Scientist: The target is a DUF4325 domain-containing protein from an unclassified Pseudoalteromonas, possibly just one domain of it.

Target sequence: MIKLNLKDFSKSPFGRYKSDSKYSAEVFRDTILIPALLSNEHVELDLNGLDVELGSSFLEETFGGLVRSNKFSSTELTTRLTLVSDDSYDVKRIEKYITNASKSHQGFAAKMNR

Starting minibinder: GRRVIDVIQPSGNIFFQVLLDEDAYLVVKEYRFNGDGPTFVREKLKIPVSALSPEEREKLIKAADEGGREDTLEAAEVVLRLLAAQ

The two are predicted to dock like this:
């Protein structure tokens, strides 16, 4: 098990893609979160201590992007990734983004398989 | 309930964070960024939620709840239009 603190990446993470910011979701996901999940059975990610509110683009690309990467299933993430946050809204929203990414990915593939 | 949406203005290295509390206010915070991340500049807009049209409210809520790229682009259009009306 490894513990990650988002504030160690940036106290003000924002944006979806690396073209937006070097502290964007794409950068955090690809350089820190995915490698941690590939190297550890369990990852604890602490979201506290930031200077900005976490926004929809950063969170959806980070966590929905885990599922869209095809490296992790939403089911797998429920046991391998633990979120630590004083803000239940952030946790609830992240869980929804993961679920939505799984539904869209699965539903799209099923329709095309007709 | 409370919602938080990120909007990037295509020109100017400006990031808006939009806070929507359905029972209170829409607040738009302006940040500027350079390679190191955003720095808060000012509260650009604060209006009661009742001042939003049903369509504007729906687009903002969907962007926060779904977080998709297309949903976010529609929310960005709403925010920029509201700011231009100042």
């Amino acid at each position: 098990m490894i513990k990650l603190n988002l504030k160690d990446f940036s106290k003000s993470p924002f944006g979806r893609y690396k073209s937006d910011s070097k502290y964007s979701a794409e950068v955090f996901r690809d350089t820190i979160l995915i490698p941690a999940l590939l190297s550890n059975e369990h990852v604890e990610l602490d979201l506290n201590g930031l200077d900005v509110e976490l926004g929809s683009s950063f969170l959806e690309e980070t966590f929905g992007g885990l599922v869209r990467s095809n490296k992790f299933s939403s089911t797998e993430l429920t046991t391998r990734l633990t979120l630590v946050s004083d803000d239940s809204y952030d946790v609830k929203r992240i869980e929804k983004y993961i679920t939505n990414a799984s539904k869209s990915h699965q539903g799209f593939a099923a329709k095309m398989n007709r | 309930g409370r919602r938080v949406i990120d909007v990037i203005q295509p020109s100017g290295n400006i990031f808006f964070q939009v806070l929507l509390d359905e029972d209170a206010y829409l607040v738009v915070k302006e940040y500027r960024f350079n390679g190191d991340g955003p720095t808060f500049v000012r509260e650009k807009l604060k209006i009661p939620v009742s001042a939003l049209s049903p369509e504007e409210r729906e687009k903002l809520i969907k962007a926060a709840d779904e977080g998709g790229r297309e949903d976010t682009l529609e929310a960005a259009e709403v925010v920029l239009r509201l700011l231009a009306a100042q």

Colleague: All structures and effects here come from computation, and none is measured by experiment.

Scientist: The first step edits the binder's helices: aspartate 65 to valine, glutamate 66 to leucine and threonine 72 to valine. What happens?

Colleague: The predicted effect is negative. Val65 rests against the target's Lys96, but Leu66 cannot make the hydrogen bond that Glu66 offers the target's Asn100. Val72, like the threonine, only grazes the target. Losing that polar bond may matter, though the edits come together. The starting design remains the template.

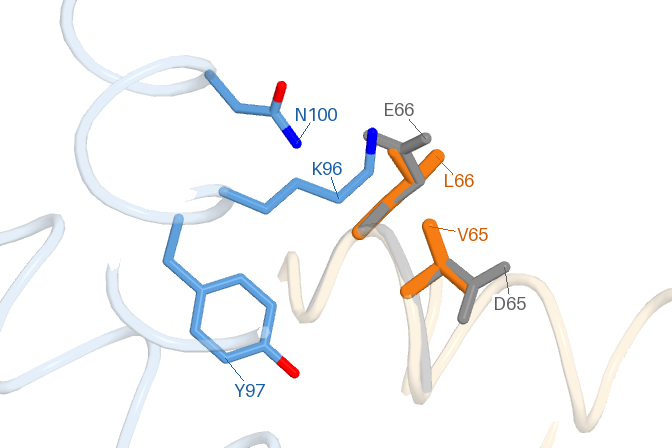
Glutamate 66 to leucine and aspartate 65 to valine near target Lys96, Tyr97 and Asn100, with old side chains gray, new ones orange and target residues blue. Here and below, any dashes link polar atoms that lie close in one sampled model; the text goes by what most predictions agree on, which may be fewer bonds.

Scientist: What about arginine 3 to phenylalanine with proline 38 to threonine?

Colleague: That design is predicted to bind worse. In the first strand, Phe3 gains contact with the target's Arg93. In the fourth, Thr38 hydrogen-bonds to target Ser12 and touches Val52, but gives up the proline's contact with Phe14. The binder's Val4 also loses its backbone bonds to target Tyr89 and Arg93, which may outweigh the gains.

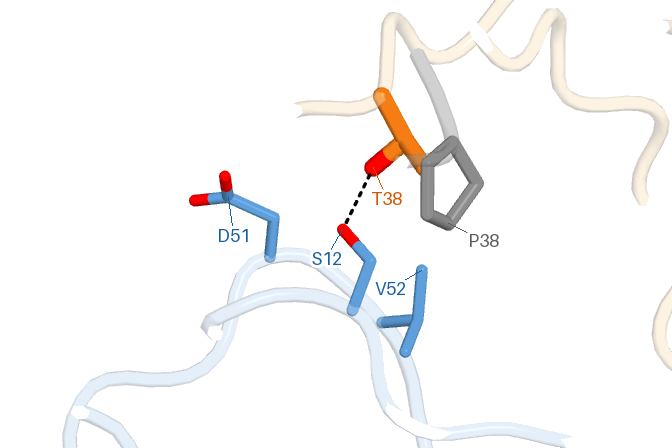
Proline 38 to threonine near target Ser12, Asp51 and Val52, with the old binder laid onto the new pose.

Scientist: And aspartate 6 to leucine with aspartate 36 to tryptophan?

Colleague: Together they are predicted to be severely damaging. Asp6, in the first strand, lies against the target's Gly55 and Ser57, while Asp36, in a loop, only brushes its Tyr23. The variant cannot be placed reliably on the target, so I have no new contacts to explain the result.

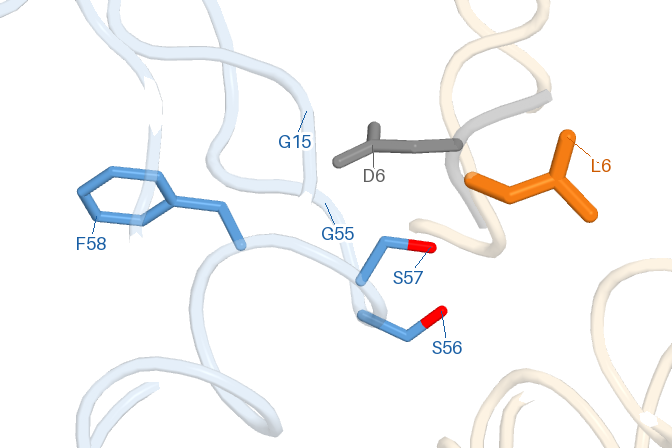
Aspartate 6 to leucine beside target Gly15 and the stretch from Gly55 to Phe58.

Scientist: How does glycine 68 to leucine fare alone?

Colleague: It is predicted to be damaging. This loop glycine hardly reaches the target. Leucine does meet the target's Glu60, but a hydrocarbon is a poor partner for a carboxylate, and the binder's Arg2 and Val4 lose their hold on target Tyr89. The loop may also need glycine's backbone freedom.

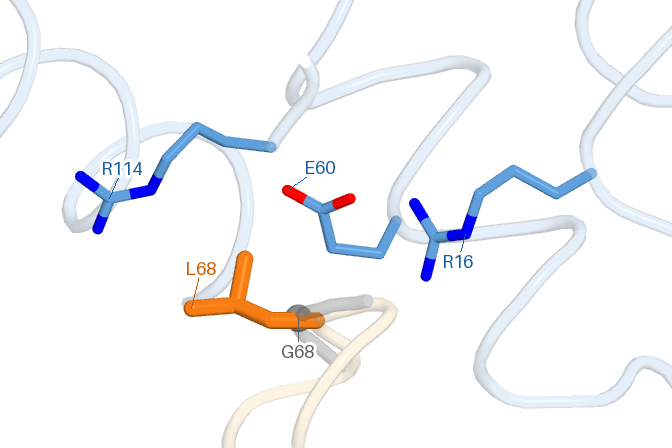
Glycine 68 to leucine near target Arg16, Glu60 and Arg114.

Scientist: Next come aspartate 36 to proline, glycine 37 to glutamate and arginine 69 to serine.

Colleague: The predicted effect is positive, and all three enter the template. In the second helix, Arg69 lies against the target's Tyr17, whereas Ser69 sits against its Arg16. Removing a positive charge near that arginine may help. Pro36 and Glu37 make only faint contact, though proline could stiffen the loop. The binder's Asp6 also gains a backbone bond to target Ser57. No edit can take the credit alone.

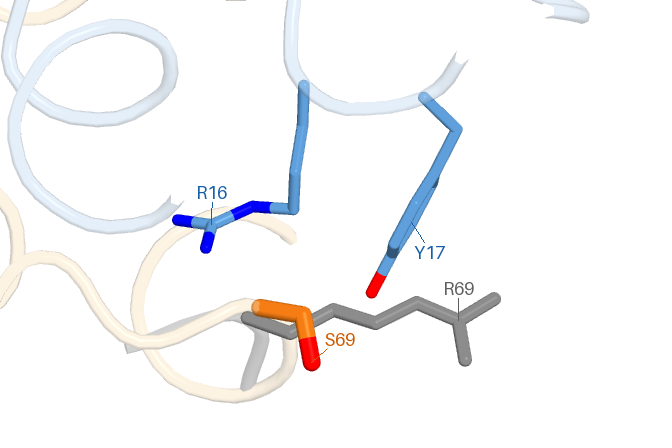
Arginine 69 to serine beside target Arg16 and Tyr17.

Scientist: On that template, what do valine 7 to isoleucine and proline 38 to alanine do?

Colleague: The pair is predicted to be advantageous, so both stay. Neither residue at 7 touches the target consistently. Pro38 leans on the target's Ser12 and Phe14, while Ala38 makes a backbone hydrogen bond to Ser12. Unlike proline, alanine has a backbone NH, which may suit this spot. The binder's Asp6 also gains a bond to the backbone of target Gly15, although Arg2 loses its salt bridge to target Asp87.

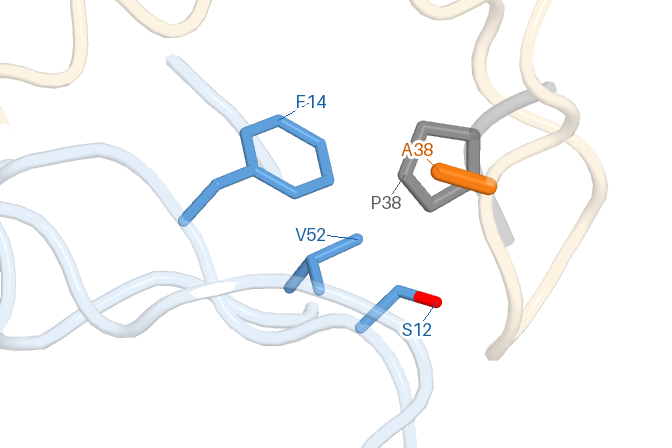
Proline 38 to alanine near target Ser12, Phe14 and Val52.

Scientist: In the third strand, how about tyrosine 31 to alanine with phenylalanine 33 to leucine?

Colleague: The variant is predicted to bind worse. Leu33 keeps the phenylalanine's contact with target Phe14, but Ala31 no longer reaches target Val52. Trimming the rings probably leaves these hydrophobic residues less well covered, and new contacts from the binder's Pro36 do not make up for it.

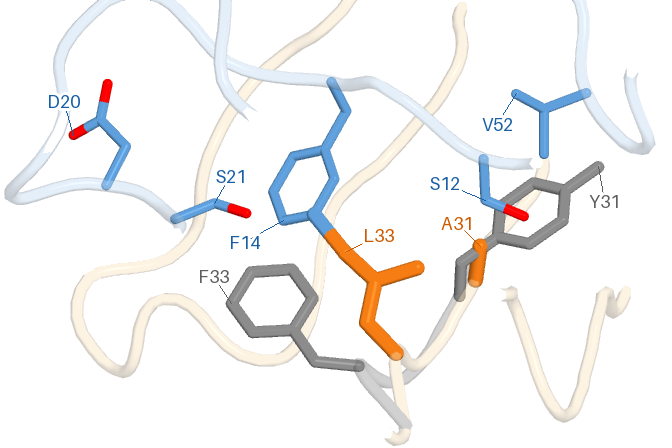
Phenylalanine 33 to leucine and tyrosine 31 to alanine near target Ser12, Phe14 and Val52.

Scientist: What follows from aspartate 6 to alanine with glutamate 66 to serine?

Colleague: The predicted effect is strongly negative. In the template, Asp6 hydrogen-bonds to the target backbone at Gly15, Ser56, Ser57 and Phe58. The last three lie at the start of a helix, where exposed NH groups typically welcome a carboxylate. Alanine loses that network, and Ser66 loses the bond to target Asn100. Both losses could contribute.

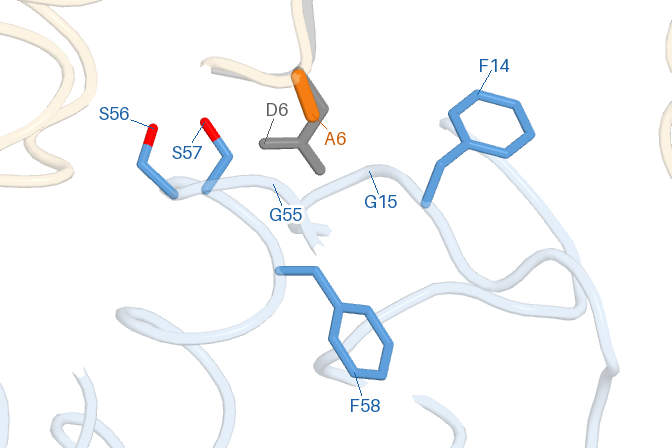
Aspartate 6 to alanine beside target Gly15, Ser56, Ser57 and Phe58.

Scientist: And aspartate 6 to serine, phenylalanine 15 to histidine and glutamate 37 to leucine?

Colleague: That combination is predicted to bind far worse. His15, in the second strand, still contacts target Phe14, and Leu37 removes a like charge near target Asp51. Ser6, however, only skims the target's Gly55 and Ser57. I suspect that a short, neutral hydroxyl cannot replace the carboxylate.

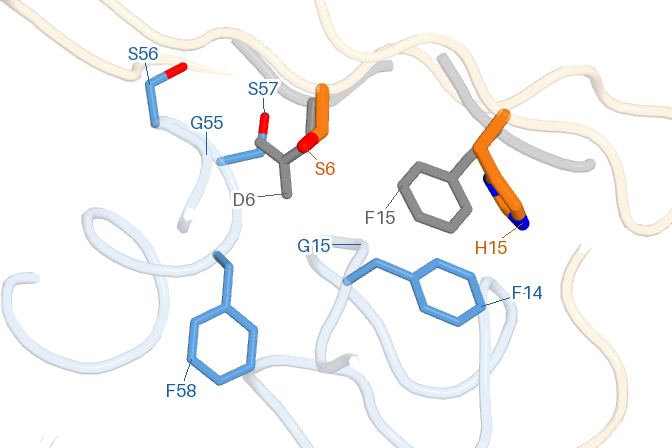
Aspartate 6 to serine and phenylalanine 15 to histidine near target Phe14 and Gly55 to Phe58.

Scientist: What about aspartate 6 to threonine, alanine 38 to tyrosine and aspartate 65 to glutamine?

Colleague: They are predicted to be highly damaging. No trustworthy arrangement of the complex emerges, so the new contacts are unknown. The outcome fits the other designs lacking Asp6, but a bulky ring at 38, beside the target's Ser12, could also be responsible.

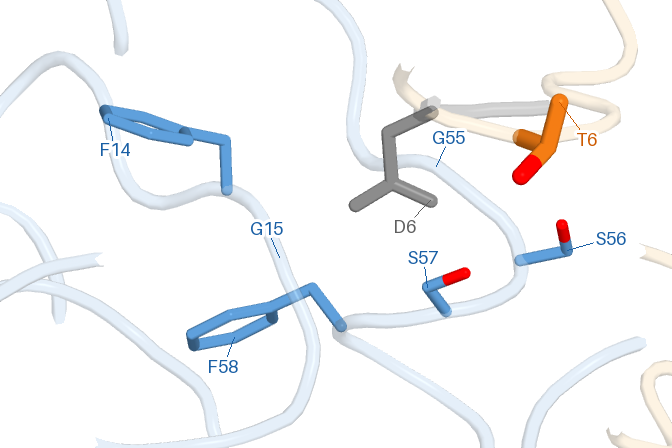
Aspartate 6 to threonine near target Gly15 and Gly55 to Phe58, with the variant laid onto the earlier design's pose.

Scientist: Now take glycine 1 to tryptophan, isoleucine 5 to glutamine and serine 69 to aspartate.

Colleague: Predicted binding is much worse. Asp69 forms a salt bridge with target Arg16 and a hydrogen bond to Tyr17, while Trp1 and Gln5 hardly engage the target. Meanwhile the binder's Asp6 loses bonds to target Ser56 and Ser57. An edit in or near the first strand may disturb that anchor at a cost the salt bridge cannot repay.

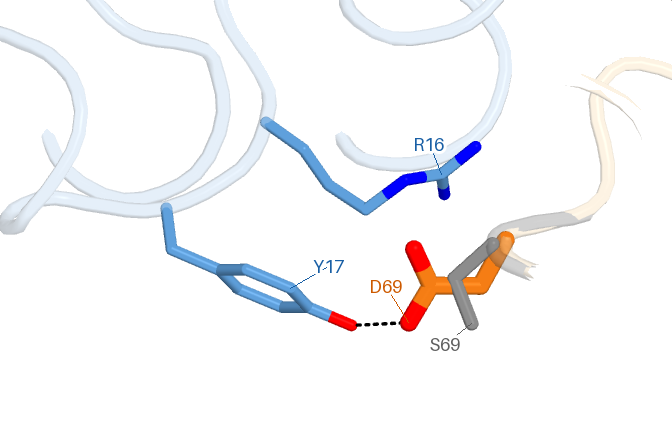
Serine 69 to aspartate beside target Arg16 and Tyr17.

Scientist: What does arginine 2 to tyrosine do by itself?

Colleague: Its predicted effect is negative. Arg2, early in the first strand, forms a salt bridge with the target's Glu53. Tyrosine still touches and hydrogen-bonds to that glutamate, but it is neutral. With target Asp87 also nearby, this patch seems to prefer a positive charge.

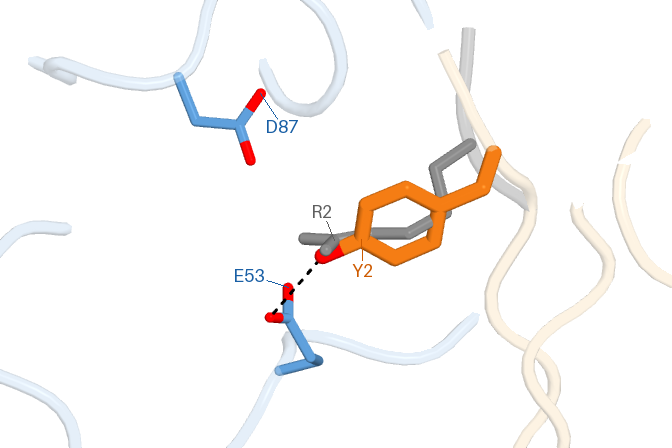
Arginine 2 to tyrosine near target Glu53 and Asp87.

Scientist: How about isoleucine 5 to tyrosine, isoleucine 8 to glycine and phenylalanine 15 to glycine?

Colleague: This step is predicted to be damaging. The binder's Ile8 and Phe15 both cover the target's Phe14, and Ile8 also meets its Gly15 and Asp20. The glycines give up nearly all of that, and Tyr5 adds little. Glycine also tends to destabilize strands, so the fold may suffer too.

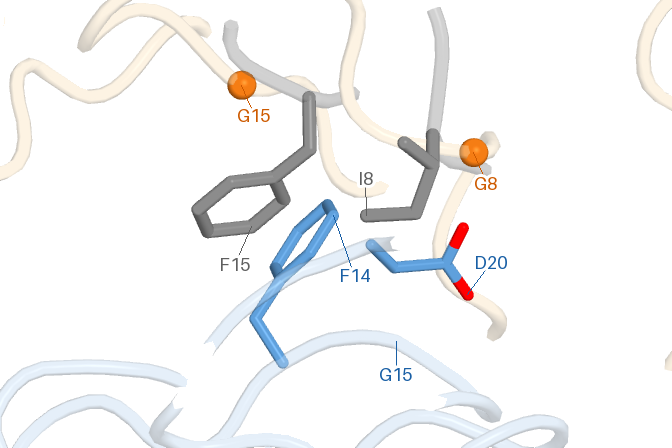
Isoleucine 8 to glycine and phenylalanine 15 to glycine near target Phe14, Gly15 and Asp20.

Scientist: And aspartate 65 to glutamate?

Colleague: It is predicted to bind worse. The longer side chain reaches from the first helix to make a salt bridge with target Lys96, which aspartate only brushes. Elsewhere the binder's Val4 leaves target Leu54 and Gly55 and bonds to Tyr89. These contacts don't clearly explain the decline.

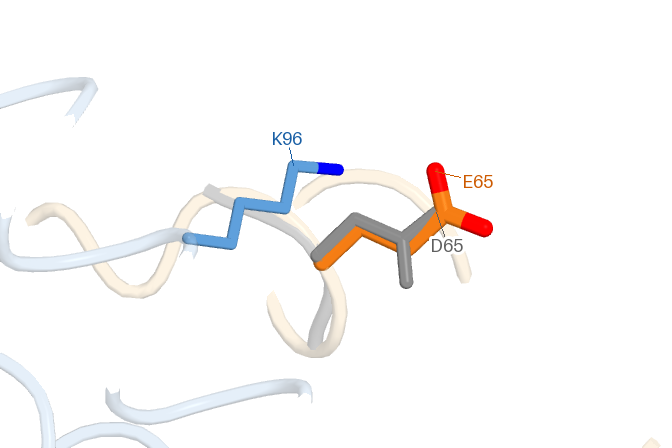
Aspartate 65 to glutamate beside target Lys96.

Scientist: What happens with alanine 38 to lysine?

Colleague: The predicted effect is large and negative. Lysine presses against the target's Ser12 and Val52 and loses alanine's backbone bond to Ser12. The binder's Asp6 also loses bonds to target Gly15 and Ser56. A long, charged side chain here probably nudges the binder out of position.

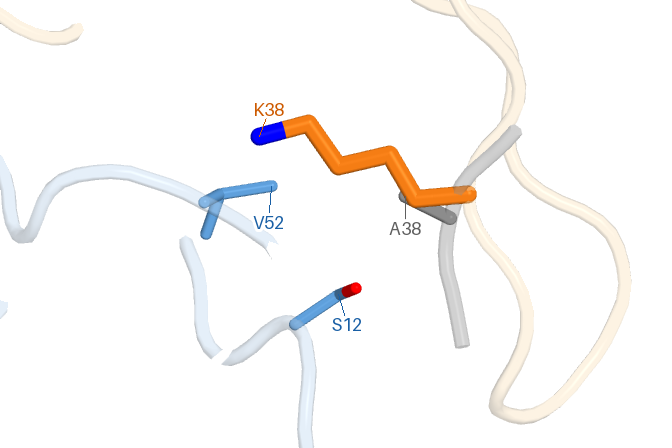
Alanine 38 to lysine near target Ser12 and Val52.

Scientist: And glycine 1 to alanine with proline 36 to alanine?

Colleague: The two are predicted to be damaging. Ala1 gains contact with target Tyr89, but Ala36 only skims target Tyr23, which the proline now rests against. The binder's Asp6 loses a backbone bond to target Ser57 as well. Proline's ring may supply both contact and loop rigidity, though this step doesn't isolate it.

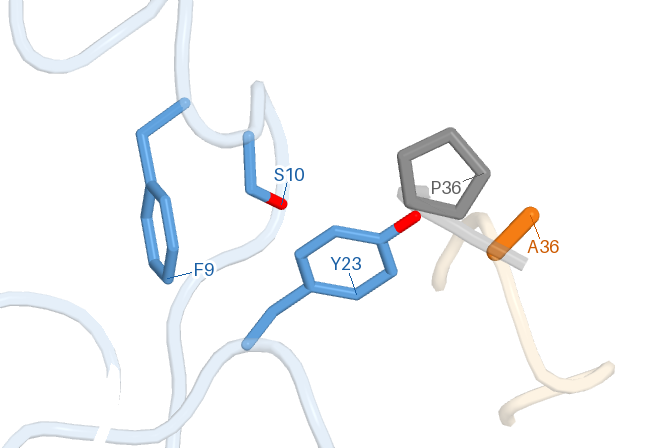
Proline 36 to alanine near target Phe9, Ser10 and Tyr23.

Scientist: What about glutamate 66 to threonine?

Colleague: Predicted binding gets worse. Threonine loses the hydrogen bond to target Asn100 and only grazes Glu60 and Tyr97. Leucine and serine miss that bond too, and here the edit stands alone, which suggests that the position needs a long polar side chain.

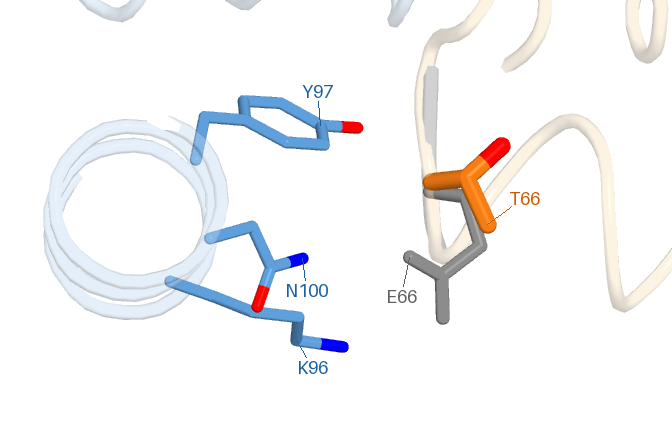
Glutamate 66 to threonine near target Lys96, Tyr97 and Asn100.

Scientist: And proline 10 to alanine?

Colleague: It is predicted to be advantageous and joins the template. Neither residue makes lasting contact with the target, so the effect is presumably indirect, perhaps because removing proline relaxes the first strand. Along that strand, Ile5 takes over from Val4 in pairing with the backbone of target Ser56, and Val4 engages target Tyr89.

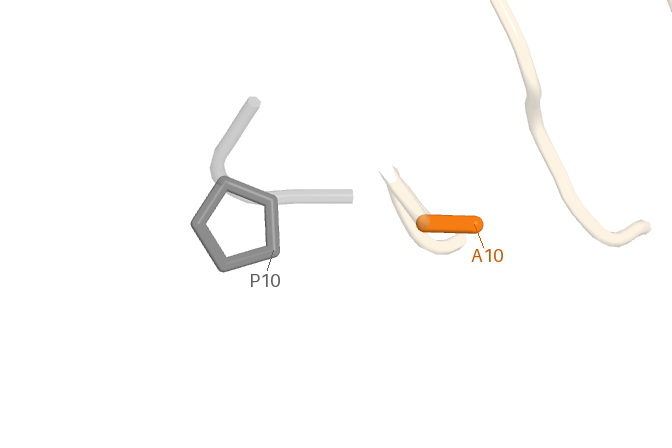
Proline 10 to alanine, with the old binder laid onto the new pose and no target residue close enough to draw.

Scientist: Which design comes out best overall?

Colleague: That one, which is predicted to bind far better than the start, with a confidently modelled interface. It carries valine 7 to isoleucine, proline 10 to alanine, aspartate 36 to proline, glycine 37 to glutamate, proline 38 to alanine and arginine 69 to serine.

Final sequence: GRRVIDIIQASGNIFFQVLLDEDAYLVVKEYRFNGPEATFVREKLKIPVSALSPEEREKLIKAADEGGSEDTLEAAEVVLRLLAAQ

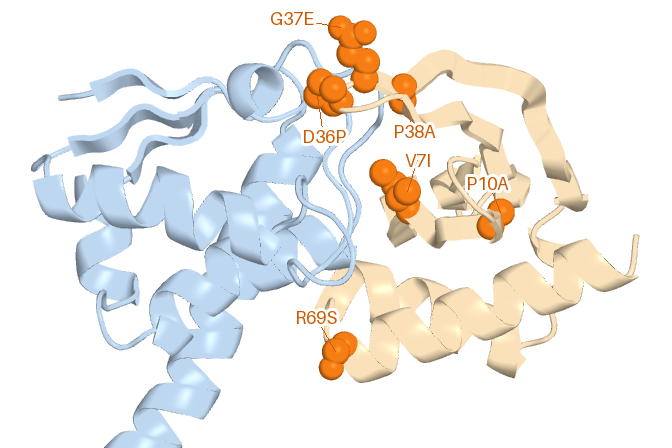
The whole final complex, with the target pale blue, the binder pale orange and side chains that differ from the start as orange spheres.

Scientist: So what does this target want from a binder?

Colleague: The predictions favor aspartate at binder position 6, bonding to the target's Ser56 and Ser57. Every design lacking it fares far worse, although each also carries other edits. They favor arginine at 2 for the target's Glu53 and Asp87, and glutamate at 66 for its Lys96 and Asn100. Hydrophobic and aromatic side chains, the binder's Ile7, Phe15, Tyr31 and Phe33, cover the target's Phe14 and Val52.

Elsewhere the predictions favor compact residues that let the backbone make the bonds: Pro36 and Ala38 along the target's Ser10 to Ser12 and Asp51, and Gly68, with Ser69 beside it, at the target's Arg16. They disfavor bulk at 38 or 68, proline at 10 and stripping the side chains around the target's Phe14. An added salt bridge is no guarantee of better predicted binding, especially if the bonds around the binder's Asp6 are lost with it.